# Mutating a nanobody against a DjlA domain protein

The target is a co-chaperone DjlA N-terminal domain-containing protein from Cytophagales.

Target sequence: MIQNTETPDLYIGLGSLIYALAKVDGNFQLDEMQTAKEILAKEPHGELALYALMLREEYDETVEEAYAFAMRRFSSQRDQFDKPTQKRFLDLLQRIANAHDDVSRKEQALIDRFRRDARRLRALPSGQPSRPTPVS

Starting nanobody, numbered sequentially rather than by an antibody scheme: QWQLVESGGGLVQAGGSLRLSCTASGFTISPYITGWYRQTAGNEREWVAFISAKGKTVYADSVKGRFTISRDNAKNTVYLQMNSLKPEDTAVYYCATVVETEERFEFYWGQGTPVTVSS

All structures and outcomes here are computed predictions, not laboratory measurements.

## F107->Q

What happens when the binder's F107, in CDR3, trades its aromatic ring for a polar amide?

Result: The mutant outperforms the starting design in silico and becomes the baseline.

F107 rests against target L48 and Y51, whereas Q107 only grazes L48, and the nanobody shifts position. Binder E100 gains packing and a backbone hydrogen bond with target Y51. Binder F105 picks up target P8 but loses L55 and a backbone hydrogen bond to T7. The benefit may come from this repositioning more than from glutamine itself.

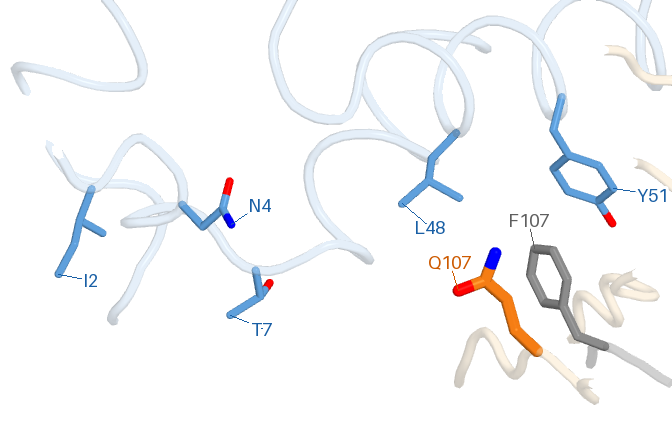
F107->Q near target L48 and Y51, with the old side chain gray, the new one orange and target residues blue. Each close-up shows one of several predicted models, with close polar atoms joined by dashes; some don't hold up in repeat predictions, and the text doesn't count them.

## K54->R

Does it matter whether lysine or arginine carries the positive charge at this CDR2 position?

Result: Predicted binding is about the same, so K54 stays.

Both residues lie against target E58 and make the same hydrogen bonds, from their own backbone and to the glutamate's backbone. Arginine appears to add nothing.

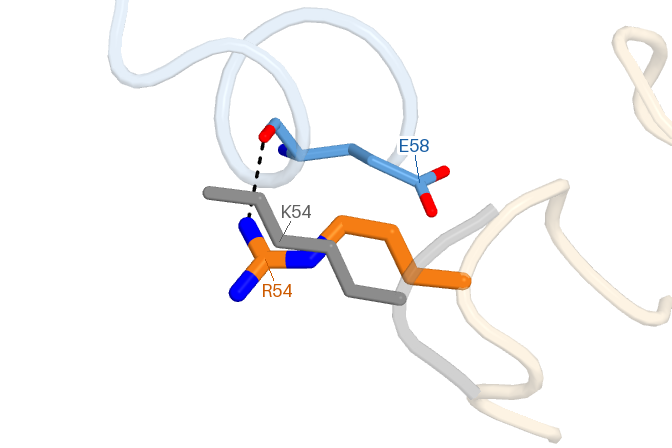
K54->R beside target E58.

## E100->M

How does uncharged methionine compare with glutamate in CDR3?

Result: This mutant is expected to be a far weaker binder, and E100 is kept.

Methionine preserves packing with target Y51, L55 and F69 and adds I12. However, the salt bridge to target R56 and the backbone hydrogen bond to Y51 disappear. Extra hydrophobic contact seems a poor exchange for those polar interactions.

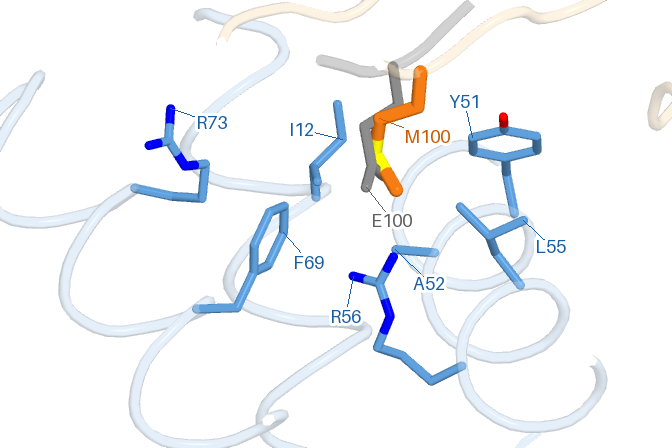
E100->M among target I12, Y51, L55, R56 and F69.

## E100->W

What about a large aromatic side chain, tryptophan, at the same position?

Result: It underperforms the baseline in silico and is set aside.

W100 contacts target I12, Y51, F69 and R73, but gives up L55, the hydrogen bond to Y51 and the salt bridge to R56. Binder Y37 also stops packing against target E47. Like methionine, tryptophan cannot offset the charge of R56, a plausible shared cause.

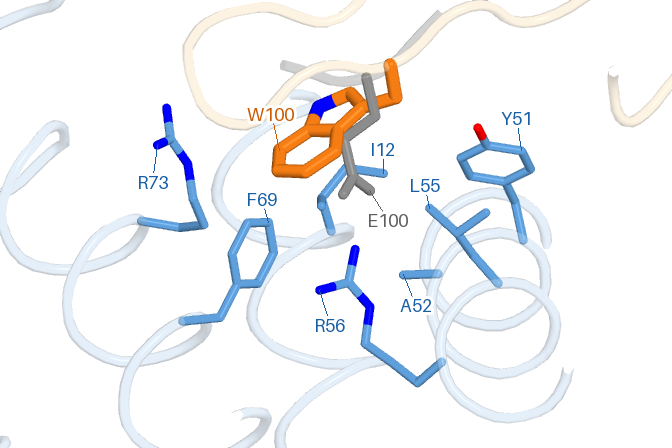
E100->W with target I12, Y51, R56, F69 and R73.

## G55->N

Does giving this CDR2 glycine an asparagine side chain change anything?

Result: The two designs are roughly level in silico, and the baseline stands.

G55 only brushes target E58, and N55 makes no consistent contact. There is probably little to gain or lose from this swap at the interface's edge.

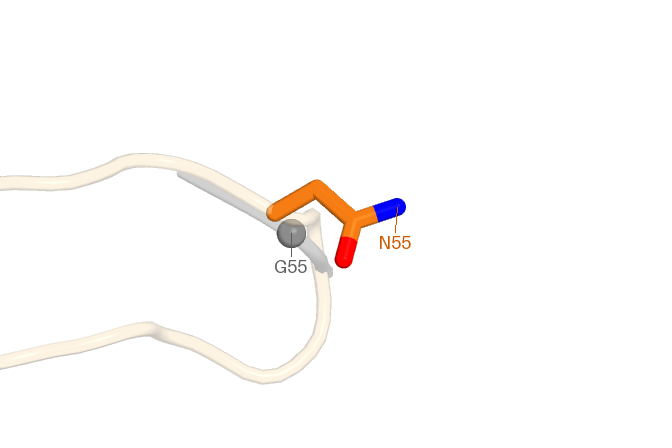
G55->N, with no target residue near enough to draw.

## S52->H

What follows when a small CDR2 serine becomes histidine?

Result: The mutation is expected to hurt badly, so S52 remains.

Serine sits against target E58 and hydrogen-bonds to it, a natural pairing of hydroxyl and carboxylate. The mutant cannot be placed reliably on the target, so its contacts are unknown. One possibility is that the ring is too large for serine's space.

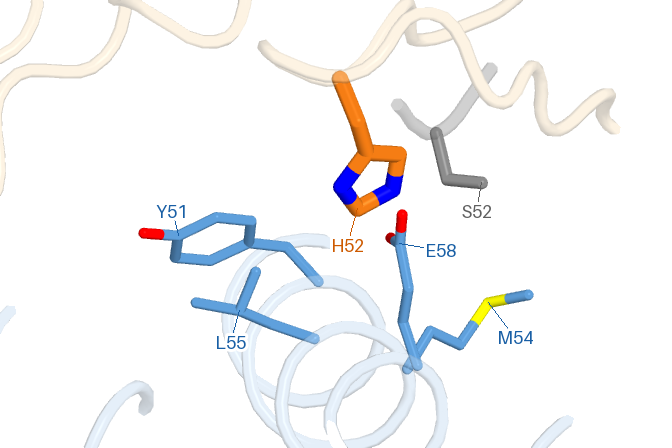
S52->H with target Y51, M54, L55 and E58.

## V98->Y

How does the binder fare with tyrosine in place of this CDR3 valine?

Result: It is expected to be a stronger binder, and V98->Y joins F107->Q in the baseline.

Valine touches only target Y51, while the longer tyrosine also reaches L48. Elsewhere, binder Y37 gains a hydrogen bond to target E47, and target K37 gains a salt bridge with binder D61 and a hydrogen bond with the backbone of binder Y59. Binder E100 loses its backbone hydrogen bond to Y51. Both the wider hydrophobic coverage and the new polar links may contribute.

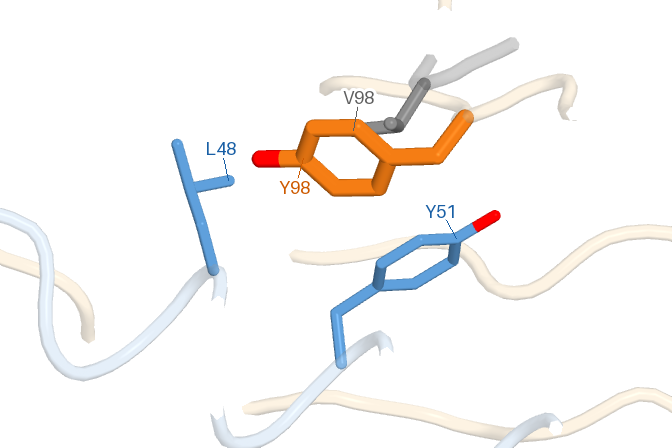
V98->Y beside target L48 and Y51.

## K56->Y

What does tyrosine do in place of a CDR2 lysine?

Result: This mutant underperforms in silico and is not carried forward.

K56 forms a salt bridge with target E57, whereas neutral Y56 merely skims target M54 and E58. Binder Y59 and D61 also lose their links to target K37. New contacts, from binder D61 to target K42 and binder W47 to target A41, apparently do not compensate.

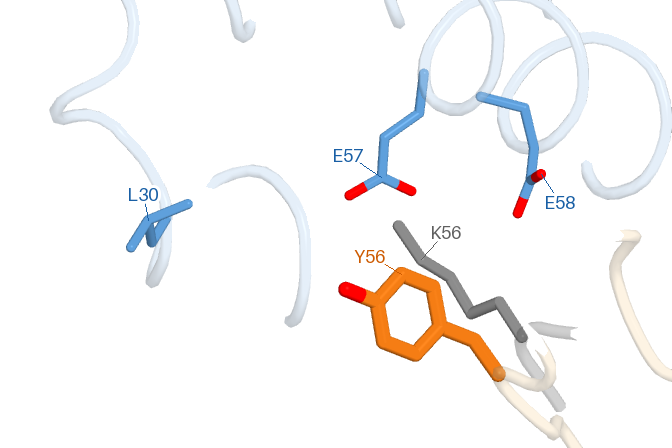
K56->Y with target L30, E57 and E58.

## F50->Y

What is the effect of adding a hydroxyl to this CDR2 phenylalanine?

Result: The addition is expected to hurt, and the baseline keeps F50.

Tyrosine retains packing with target E47, Y51 and M54, adds L50, and hydrogen-bonds to the backbone of E47. Yet binder Y37 loses its hydrogen bond to E47, and binder Y59 and D61 lose their bonds to target K37. Accommodating the hydroxyl may cost more across the interface than it earns locally.

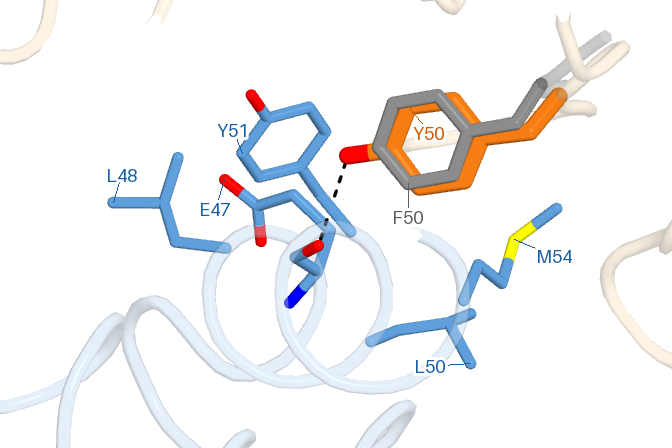
F50->Y among target E47, L50, Y51 and M54.

## T101->V

Valine has threonine's shape without its hydroxyl, so how do they compare in CDR3?

Result: The valine mutant is expected to be a weaker binder, so T101 stays.

Threonine makes only glancing contact with target F69, and valine has no regular partner. Binder F105 replaces E100 against F69, and binder Y37 loses its hydrogen bond to target E47. The effect is probably indirect, perhaps through the loop's shape.

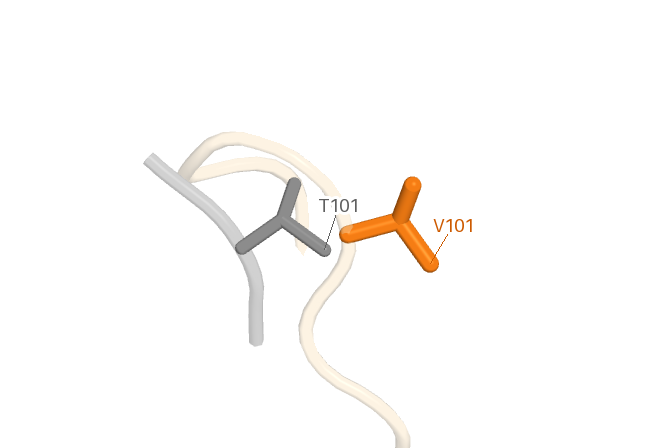
T101->V, with no target residue within drawing range.

## T34->I

What happens when a CDR1 threonine becomes the more hydrophobic isoleucine?

Result: The mutation is expected to help, and it enters the baseline.

Neither residue makes lasting contact with the target. The one new interaction is a hydrogen bond from the backbone of binder T101 to target R73. Isoleucine might improve the nanobody's internal packing, but the contacts alone do not explain the gain.

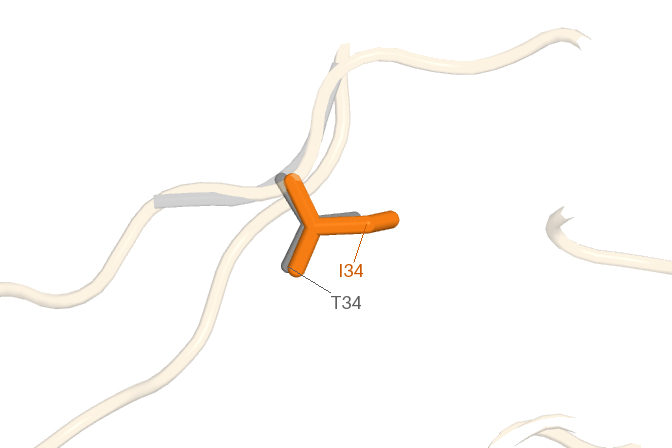
T34->I, with no target residue close enough to show.

## K56->R

How does arginine compare with lysine at position 56 of CDR2?

Result: The swap is expected to make little difference, and K56 is retained.

Both form the salt bridge to target E57. Together with the tyrosine mutant, this suggests that positive charge matters here more than the exact side chain.

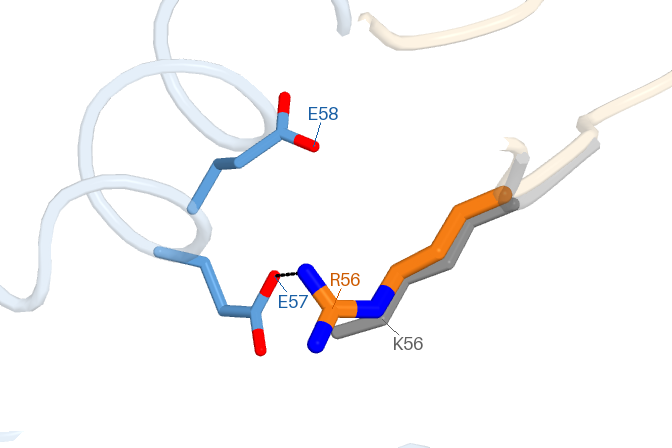
K56->R beside target E57 and E58.

## E100->Y

What about tyrosine, an aromatic with a hydroxyl, at CDR3 position 100?

Result: In silico, the mutant underperforms the baseline, which keeps E100.

Tyrosine holds on to target F69, adds I12 and R73, and hydrogen-bonds to R73. It gives up Y51 and the R56 salt bridge, while the bonds from binder Y37, Y59 and D61 to target E47 and K37 also go. Methionine, tryptophan and tyrosine all remove the charge pair, although that does not explain why methionine fares especially badly.

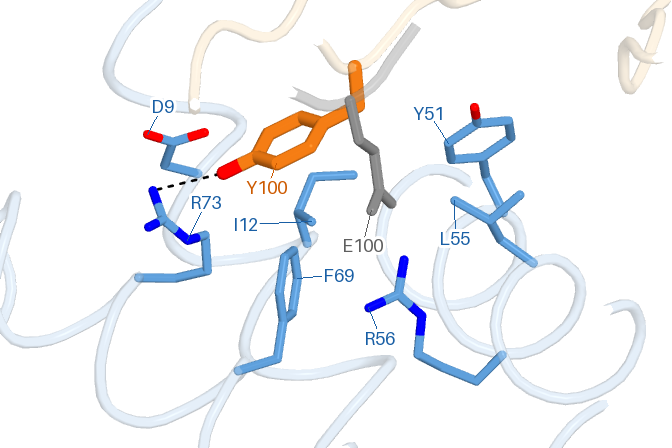
E100->Y among target I12, Y51, R56, F69 and R73.

## S52->H on the current baseline

How does histidine fare at this CDR2 position with Y98 and I34 in place?

Result: Again it is expected to be a far weaker binder, and it is dropped.

H52 leans on target M54 instead of hydrogen-bonding to E58. Its binder neighbors A53 and K54 lose their hydrogen bonds with E58 too. A small residue at 52 seems to let this whole stretch of loop close around the glutamate.

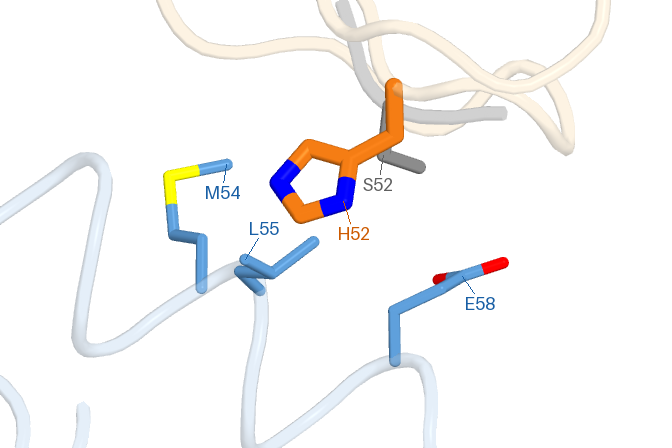
S52->H with target M54, L55 and E58.

## Y59->T

Does it matter if this CDR2 tyrosine shrinks to threonine?

Result: The mutant roughly matches the baseline in silico, so Y59 stays.

Position 59 bonds to target K37 through its backbone, which threonine does as well. Binder V58 loses contact with target L50, at no evident cost.

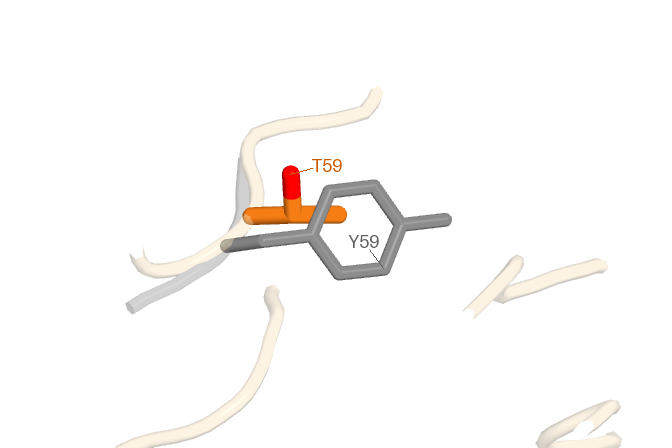
Y59->T, with no target residue near enough to appear.

## The design with T34->I, V98->Y and F107->Q

The best design overall carries these three mutations. It far outperforms the starting nanobody in silico, and its interface is predicted with confidence.

Final sequence: QWQLVESGGGLVQAGGSLRLSCTASGFTISPYIIGWYRQTAGNEREWVAFISAKGKTVYADSVKGRFTISRDNAKNTVYLQMNSLKPEDTAVYYCATYVETEERFEQYWGQGTPVTVSS

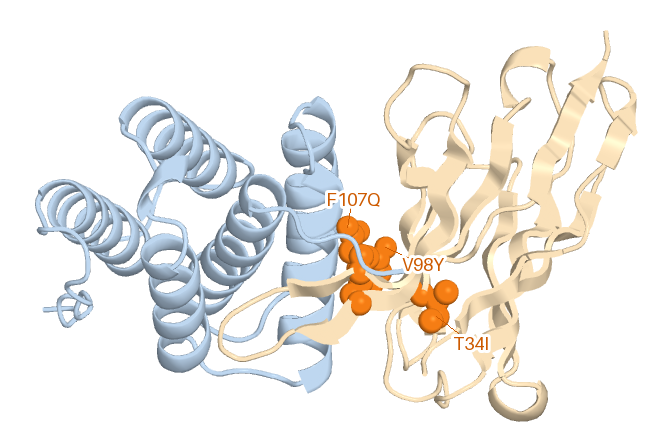
The final complex, with the target pale blue, the binder pale orange and the side chains from T34->I, V98->Y and F107->Q as orange spheres.

## What this target wants from a binder

The predictions favor hydrophobic and aromatic packing around target Y51 and its helical neighbors L48, L50, M54 and L55. Binder I33, W47, F50, V58, Y98 and F105 supply it, with tyrosine preferred to valine at 98.

Around that patch, they favor complementary charges and hydrogen bonds. The binder does best with glutamate at 100 for target R56, lysine or arginine at 56 for target E57, and a small serine at 52 for target E58. Binder Y37 bonds to target E47, and binder D61 and the backbone at 59 hold target K37. Several underperforming mutants lose some of these links.

The predictions also prefer isoleucine to threonine at 34, threonine to valine at 101, and glutamine to phenylalanine at 107, probably for indirect reasons. The swaps tried at 54, 55 and 59 are neutral.

The changes to avoid are large uncharged residues at 100, tyrosine at 56 or 50, and histidine at 52. In these predictions, extra local contact does not make up for breaking the salt bridges at the edge of the patch.